The target was the ribosome-associated translation inhibitor RaiA from the Patescibacteria group.

Target sequence: MKLESIKYTGIESSPALNEYVEEKIATLSKYVENFGTPRDIRVELEKTTHHHQTGPFFRAEANINIPGHFFRAEQTADDIYDAIDMLKNDLERQLSDYSDKLRTKKRDGGQEMKNMLNYDESVGE

Starting nanobody, numbered sequentially along its chain like the target: QVQLVESGGGLVQAGGSLRLSCAASGFTFSTANMYWYRQAPGKEREWVAAILKSYGWTEYADSVKGRFTISRDNAKNTVYLQMNSLKPEDTAVYYCYVKLSSDYWGQGTQVTVSA

A model of the two together, with the target as the first chain:
């Protein structure tokens, strides 16, 4: 899985933060290996709270385009690194669920999901 | 057991400086995000600054940005708040805070800034 971009809003980008996002996204590659390659992911990181009575609040969002399907996740937390971890876990669940649903539909043929089926049914969550 | 003990508060004239310390124990300090909050008389407790466990990431409330600096020393299990250019509006009890499985607060240290 290839990280296409990271958009920062209210947060300065840094090599350390970029590397953390890349590391977490790389863990998802095993869930998409049967969906064709390459797959691109776009990430957004935002500081969203401005209330003086509460601490910082962060939003992490990701969009994954694969042939025939689109995955989107959004997570918020009081720590940007926690938001990224939660985002990765959410995407992992969505990718795994979609892979399982496709495997169930194709169990009779034994056909691998190398190029993602061109079908009108979306099973994304 | 988790303990947070603040120190370094006191009385200072406007324009002065203070350095607060928070000694932490009972948890793995280096893997925790640490926070300062404050509560002025008659007001709700408000967030002041945060320092994350990784990469020295810091955040500040707009009211203190540029004047206050949060830092940490993982070898001493201590978080600091350097407060410069203090204003009467900074008068409050300052609290150290950590969120683990539960919320943990220190007892607070009084900062009083006279005109």
């Amino acid at each position: 899985m290839k990280l296409e971009s990271i958009k920062y809003t209210g947060i300065e980008s840094s090599p350390a933060l970029n590397e953390y996002v890349e590391e977490k996204i790389a863990t998802l590659s095993k869930y998409v290996e049967n969906f064709g390659t390459p797959r691109d992911i776009r990430v957004e990181l935002e500081k969203t709270t401005h209330h003086h009575q509460t601490g910082p609040f962060f939003r992490a969002e990701a969009n994954i385009n694969i042939p025939g399907h689109f995955f989107r996740a959004e997570q918020t937390a009081d720590d940007i690194y926690d938001a990224i971890d939660m985002l990765k876990n959410d995407l992992e669940r969505q990718l795994s669920d979609y892979s399982d649903k496709l495997r169930t539909k194709k169990r009779d043929g034994g056909q691998e999901m190398k190029n993602m089926l061109n079908y009108d049914e979306s099973v994304g969550e | 057991q988790v303990q947070l003990v603040e120190s370094g508060g006191g009385l200072v004239q406007a324009g002065g400086s203070l350095r607060l310390s928070c000694a932490a124990s009972g948890f793995t300090f280096s893997t925790a995000n640490m926070y300062w909050y404050r509560q002025a008389p008659g007001k709700e407790r408000e967030w002041v600054a945060a320092i994350l466990k990784s990469y020295g990431w810091t955040e500040y409330a707009d009211s203190v940005k540029g004047r206050f600096t949060i830092s940490r020393d993982n070898a001493k299990n201590t978080v600091y708040l350097q407060m410069n250019s203090l204003k009467p509006e900074d008068t409050a009890v300052y609290y150290c805070y950590v969120k683990l499985s539960s919320d943990y607060w220190g007892q607070g240290t009084q900062v009083t800034v006279s005109a």

All structures were computer models, and every effect on binding was predicted from those models rather than measured.

The first variant carried Y55F in the binder's CDR2 loop, where Tyr55 lay against Ala16 and Tyr81 of the target. The predicted strength of binding persisted, and the starting design remained the running best. Phe55 kept both contacts and also reached the target's Tyr20. Phenylalanine is tyrosine without its hydroxyl group, so the ring appeared to be doing the work on this largely nonpolar patch.

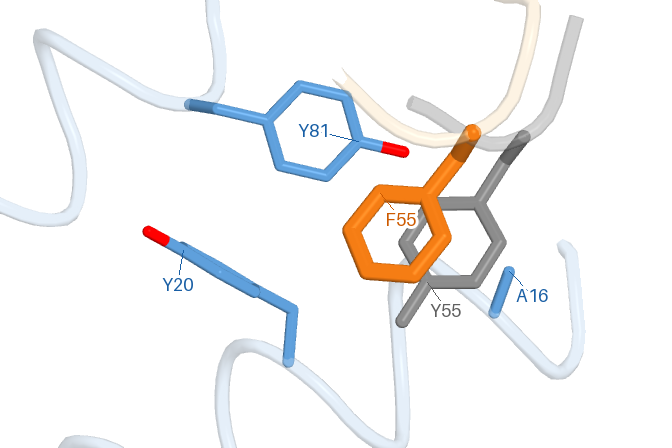
Y55F beside target Ala16, Tyr20 and Tyr81, with the old side chain in gray, the new one in orange and the target's residues in blue. These views use one predicted model apiece and draw its polar contacts as dashes; the text counts only contacts that most of the models share.

Y55L replaced the same tyrosine, with its contacts to target Ala16 and Tyr81, by a branched aliphatic side chain. It yielded a looser binder in the prediction and was set aside. No reliable pose emerged, so the leucine's contacts could not be read. In this version of the loop, a flat ring may have covered the patch better than the smaller leucine could.

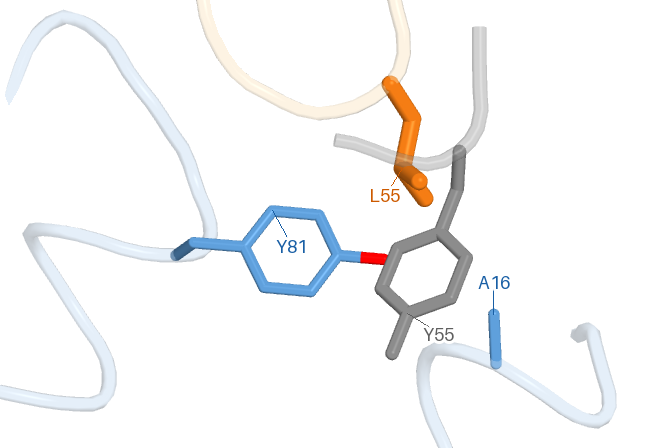
Y55L with target Ala16 and Tyr81.

L52K+K99R altered two loops at once. The binder's Leu52, in CDR2, rested on target Asp79 and Tyr81, while its Lys99, in CDR3, only grazed target Asp78. The calculation indicated that binding would probably be compromised, and the pair was dropped. The complex could not be placed with confidence, and neither change could be blamed alone. Lysine near aspartate might seem a natural match, but burying a charge where a leucine sat costs hydration that only a well-placed partner can repay.

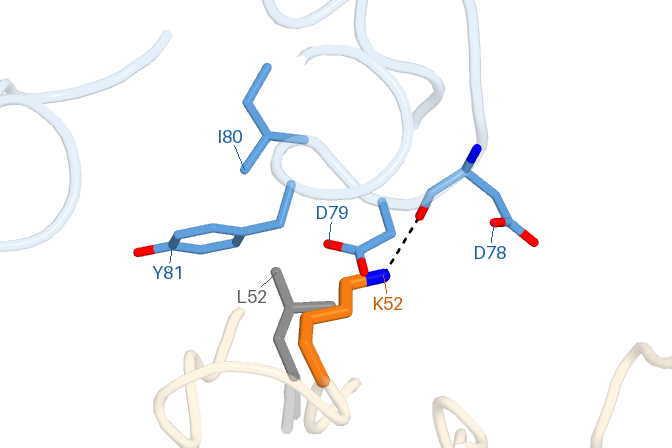
L52K with target Asp78, Asp79, Ile80 and Tyr81.

Y35I changed a residue at the end of the binder's CDR1, where Tyr35 made only glancing contact with target Asp78. This was predicted to hinder binding and was not kept. Again the model settled on no dependable pose. So faint a contact did not explain the loss, although the ring may have helped to shape the binder's own surface.

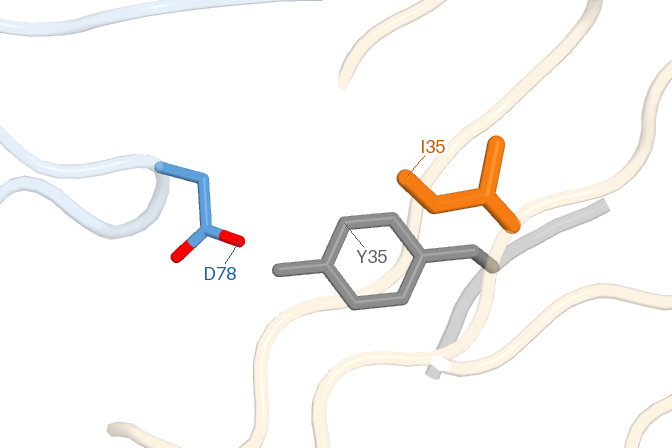
Y35I with target Asp78.

W57H reduced the size of a CDR2 side chain. The binder's Trp57 had spread across four hydrophobic target residues: Ile11, Leu17, Ile80 and Tyr81. The change greatly strengthened predicted binding, and this variant became the running best.

His57 rested only on target Ile80. Elsewhere, the binder's Glu59 gained packing against target Lys47 and lost it against Pro56, and the binder's Asn33 no longer packed on target Asp79. The shorter list of contacts at position 57 did not account for the gain. One possibility was that the bulky indole had held the loop in an awkward position, whereas the smaller, more polar imidazole let it settle.

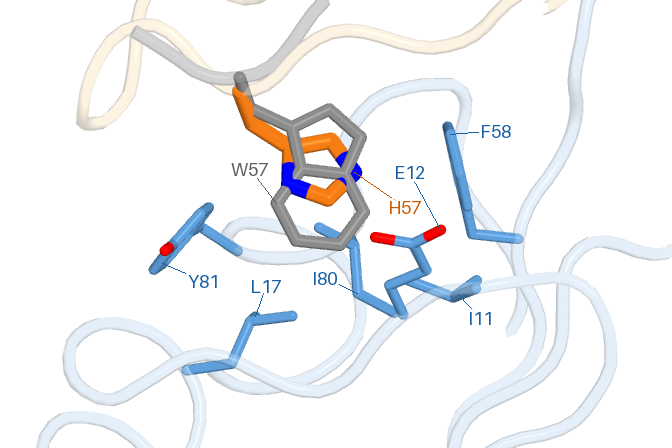
W57H with target Ile11, Leu17, Phe58, Ile80 and Tyr81.

Y55L was then made in the His57 background, where the binder's Tyr55 touched target Ala16, Tyr20 and Tyr81. The computed strength of binding held steady, and the running best kept its tyrosine. Leu55 retained only the contact with Tyr81, but the neighbouring binder residue Ser54 gained a backbone hydrogen bond to target Asp79, which may have offset the lost packing. A change that had been unfavorable alongside Trp57 was thus tolerated alongside His57, suggesting that the needs of one position depended on the rest of the loop.

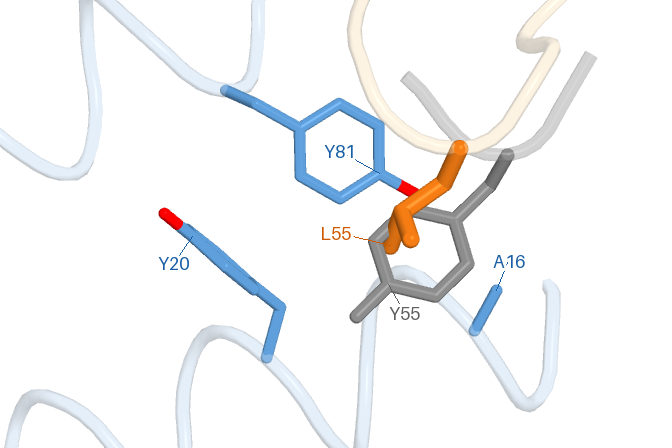
Y55L with target Ala16, Tyr20 and Tyr81.

L52Y introduced an aromatic ring where the binder's Leu52 now sat against target Phe58 and Asp79. The modelled result was a much looser binder, and leucine stayed. Tyr52 touched the same two residues, while the binder's Glu59 lost its packing on target Lys47. The larger, more rigid side chain had found no new partner and probably crowded a space that suited leucine, disturbing the contacts nearby.

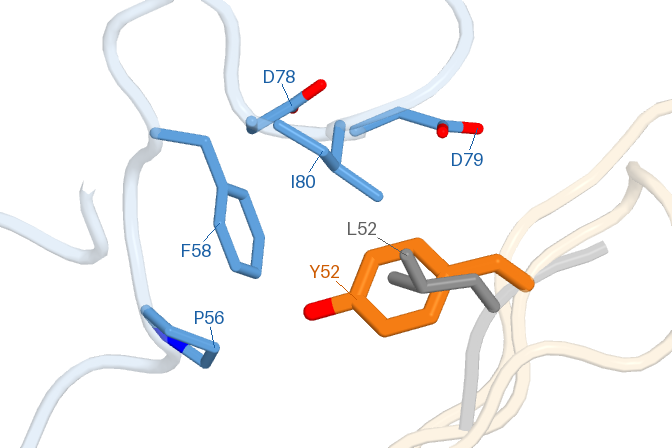
L52Y with target Pro56, Phe58, Asp78, Asp79 and Ile80.

Y55F was also revisited with His57 in place, removing the hydroxyl from a ring that met target Ala16, Tyr20 and Tyr81. By the prediction, binding would probably be improved, and the running best now carried both W57H and Y55F. Phe55 lay against the two target tyrosines and no longer touched Ala16. No added contact explained the gain. Phenylalanine may have preserved aromatic packing while avoiding the cost of partly burying a hydroxyl, an advantage that had not shown in the Trp57 loop.

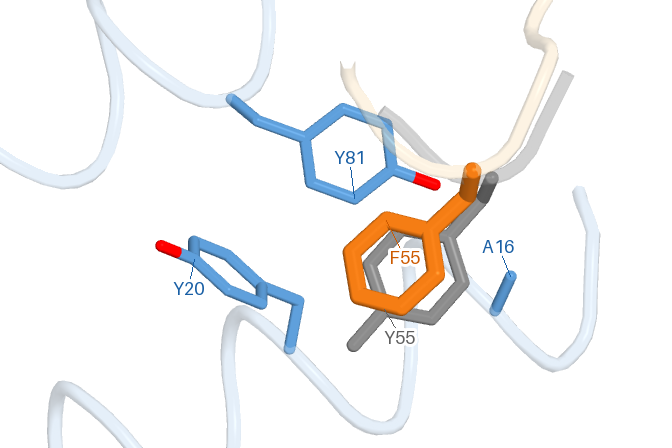
Y55F with target Ala16, Tyr20 and Tyr81.

S54V exchanged a small polar side chain in CDR2 for a branched nonpolar one. The binder's Ser54 had formed a hydrogen bond with target Asp79 and leaned on Tyr81. The change hindered predicted binding severely and was discarded.

Val54 still touched Tyr81, but it had no hydroxyl to offer the aspartate. The binder's Asn33 switched its hydrogen bond from the backbone of target Asp78 to Asp79. The binder's Ala50 also lost contact with target Pro56, as did its Leu52 with target Phe58. The serine therefore seemed both to satisfy a carboxylate and to hold the loop in register with the target.

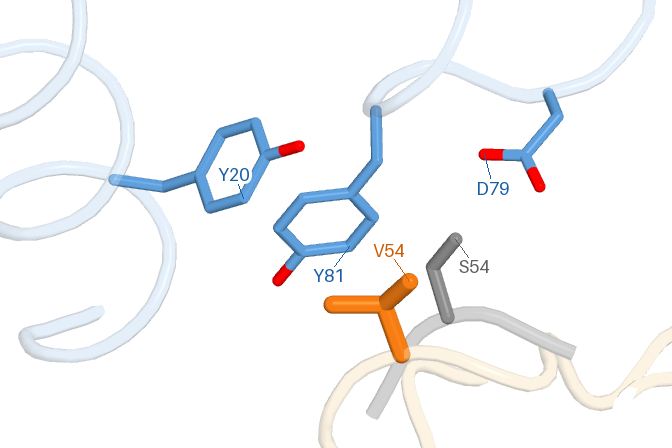
S54V with target Tyr20, Asp79 and Tyr81.

Y35F+L52K combined the removal of a hydroxyl with the addition of a charge. In the running best, the binder's Tyr35 rested on target Pro56, and its Leu52 on target Phe58 and Asp79. The pair weakened computed binding greatly and was not adopted. With no trustworthy pose, the new contacts were unknown. Both variants containing Lys52 had fared poorly, consistent with a preference for leucine there, but each carried a second change, so the lysine's share remained uncertain.

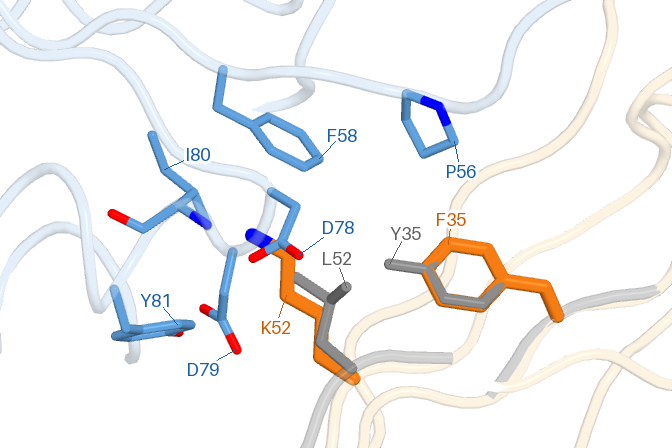
Y35F+L52K laid onto the earlier design's pose, with target Pro56, Phe58, Asp78, Asp79, Ile80 and Tyr81.

Y35I+F55Y replaced the binder ring that touched target Pro56 and restored the hydroxyl on the ring that met target Tyr20 and Tyr81. For this variant, the predicted strength of binding shrank sharply, and the running best stood. Ile35 only brushed target Gly55 and Pro56, Tyr55 kept both aromatic neighbours, and the binder's Trp47 gained packing on target His52. Both changes probably contributed, since isoleucine at 35 had been unfavorable on its own, and tyrosine at 55 had trailed phenylalanine once His57 was present.

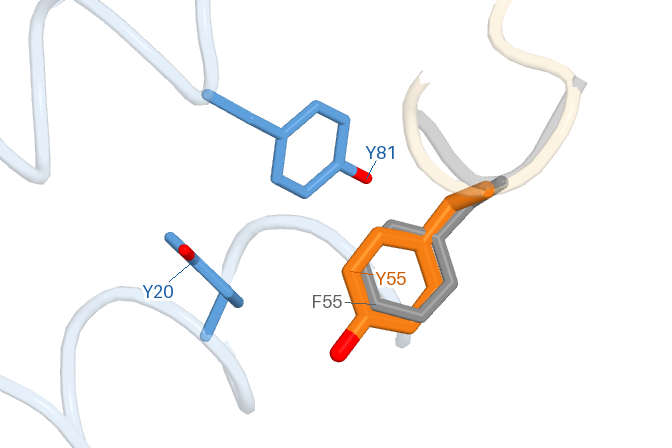
F55Y with target Tyr20 and Tyr81.

A32V+A50V enlarged two alanines of the binder. Ala32, in CDR1, had no consistent contact with the target, while Ala50, at the start of CDR2, touched target Pro56. Together they yielded a tighter binder in the model, and both were carried into the new running best.

Val32 still made no lasting contact with the target. Val50 rested on Pro56, and the binder's Tyr35 no longer did. The extra methyl groups at position 50 may have fitted the nonpolar proline ring more snugly, while Val32 may have steadied its own loop. Because neither change was made separately, the gain could be assigned only to the pair.

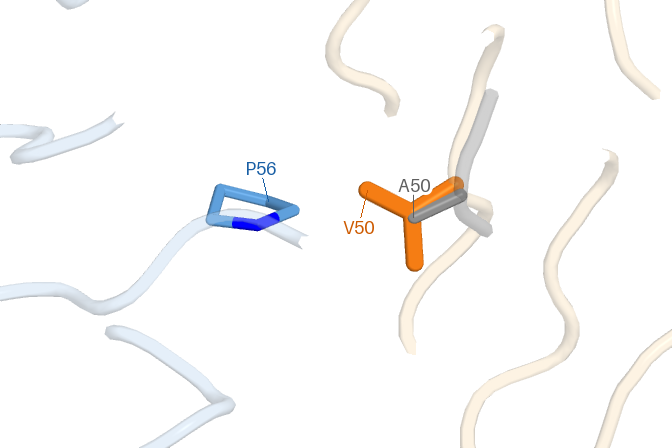
A50V with target Pro56.

K99R was next made alone, at a CDR3 position where the binder's lysine had no stable partner on the target. The prediction suggested that binding would probably be untouched, so lysine was retained. Arg99 formed a salt bridge with target Asp78 and a hydrogen bond to the backbone of target Thr54, and the binder's Tyr60 gained a backbone hydrogen bond to target Lys47. However, the binder's Glu44 lost its hydrogen bond to target Gln53, and its Trp47 lost the backbone pairing with target His52. The gains and losses may have cancelled.

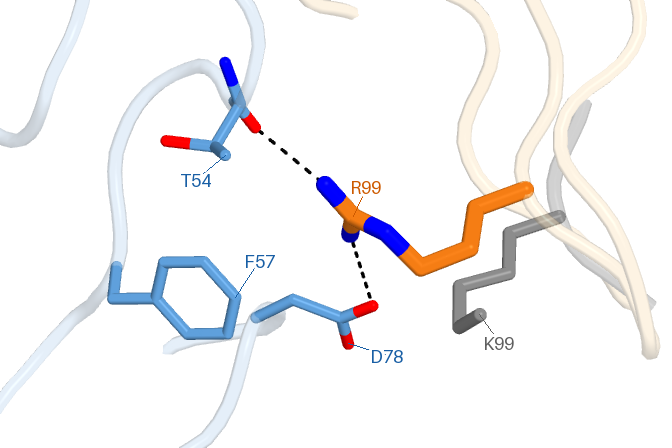
K99R with target Thr54, Phe57 and Asp78.

K99R+S101D added an acidic residue to the same loop as the arginine. Neither Lys99 nor Ser101 of the binder had engaged the target consistently. The combination was predicted to be neutral for binding and was not carried forward. Arg99 again paired with target Asp78, while Asp101 found no regular partner. The salt bridge had now appeared twice without benefit, perhaps because such a pair often does little more than replace interactions with water.

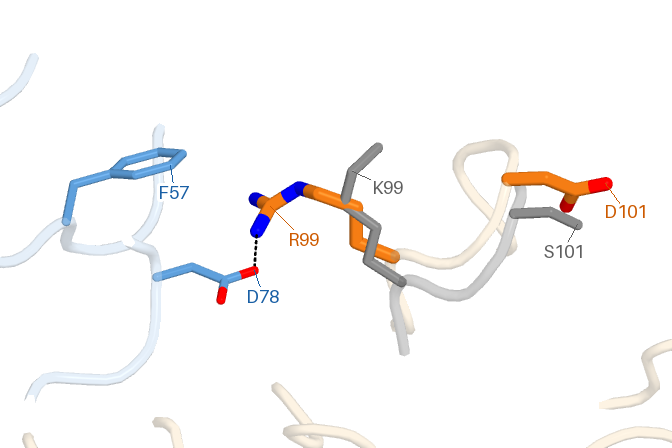
K99R+S101D with target Phe57 and Asp78.

S102G removed the side chain from another CDR3 serine that had no lasting contact with the target. It left modelled binding about as it was, and the running best did not change. Gly102 was equally disengaged, and any flexibility it added to the loop apparently mattered little to the interface.

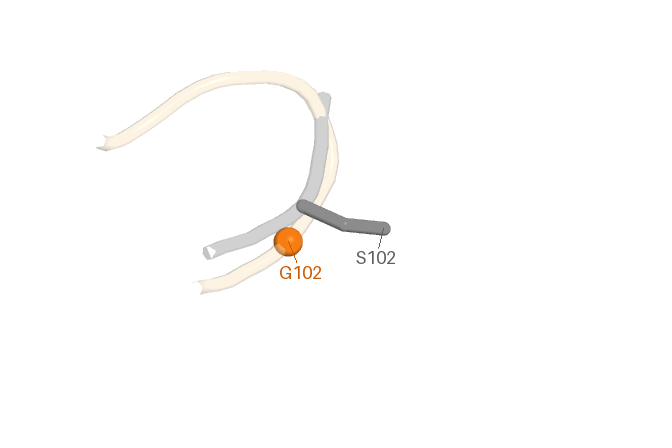
S102G, with no target residue close enough to be drawn.

S101D on its own placed a negative charge at the binder's Ser101, which likewise stood clear of the target. The expected strength of binding persisted, and the serine was kept. Asp101 made no sustained contact, just as when it accompanied Arg99. The position seemed too far from the target for its charge to count.

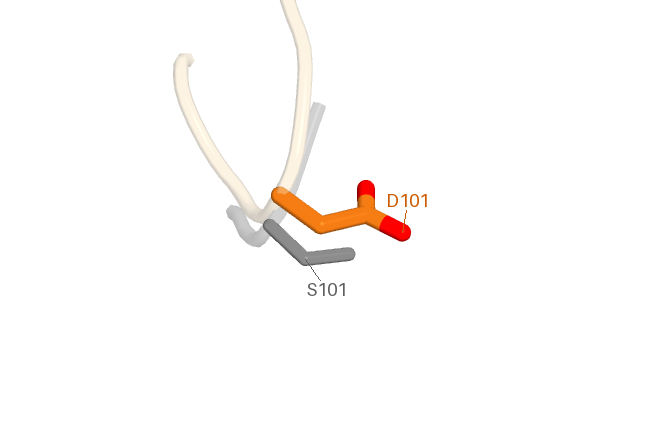
S101D, with no target residue near enough to be shown.

E59M replaced an acidic CDR2 residue with an uncharged one of similar length. The binder's Glu59 had formed a salt bridge with target Lys47 and lay against Ile11, Lys47 and Phe58. The variant was predicted to be a far looser binder and was rejected.

Met59 still touched Lys47 and Phe58, but the salt bridge and the Ile11 contact were gone. The binder's His57 gained contact with target Leu17, while its Leu52 lost target Phe58. Glutamate probably suited this site because its methylene groups could pack while its carboxylate paired with the lysine, and methionine could supply only the packing.

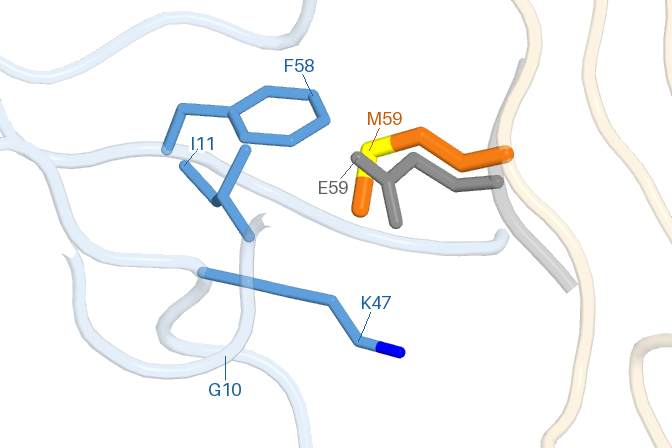
E59M with target Gly10, Ile11, Lys47 and Phe58.

The best design overall carried A32V+A50V+Y55F+W57H. It was predicted to bind far better than the starting nanobody, and its interface was modelled with confidence.

Final sequence: QVQLVESGGGLVQAGGSLRLSCAASGFTFSTVNMYWYRQAPGKEREWVAVILKSFGHTEYADSVKGRFTISRDNAKNTVYLQMNSLKPEDTAVYYCYVKLSSDYWGQGTQVTVSA

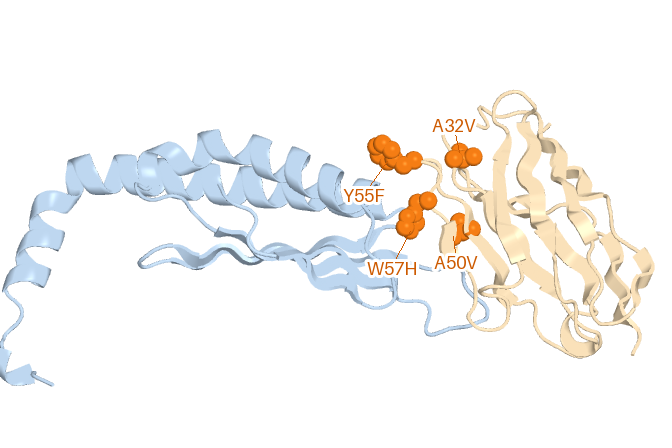
The whole final complex, with the target in pale blue, the binder in pale orange and the side chains that differ from the start as orange spheres.

The predictions favored an interface carried mainly by CDR2, with side chains closely matched in size and polarity. On the target's hydrophobic surface, they favored phenylalanine at binder position 55 against Tyr20 and Tyr81, and histidine rather than tryptophan at 57, which in the final model touched Ile11 and Tyr81. Leucine suited position 52 against target Phe58 and Asp79. Valine at 50, against target Pro56, was favored in combination with valine at 32.

The polar partners that appeared most valuable were the binder's Ser54 for target Asp79 and its Glu59 for target Lys47. Other modelled contacts were never tested by substitution. The binder's Lys53 formed salt bridges with target Asp79 and Asp82, and its Asn33 bonded to the backbone of target Asp78. Its framework residues Tyr37, Glu44, Glu46 and Trp47 held the target loop running from His52 to Pro56.

The predictions argued against nonpolar replacements for the binder's Ser54 and Glu59, against tyrosine and possibly lysine at 52, and against isoleucine in place of Tyr35. The changes tried at CDR3 positions 99, 101 and 102 offered no predicted advantage, even when they added a salt bridge.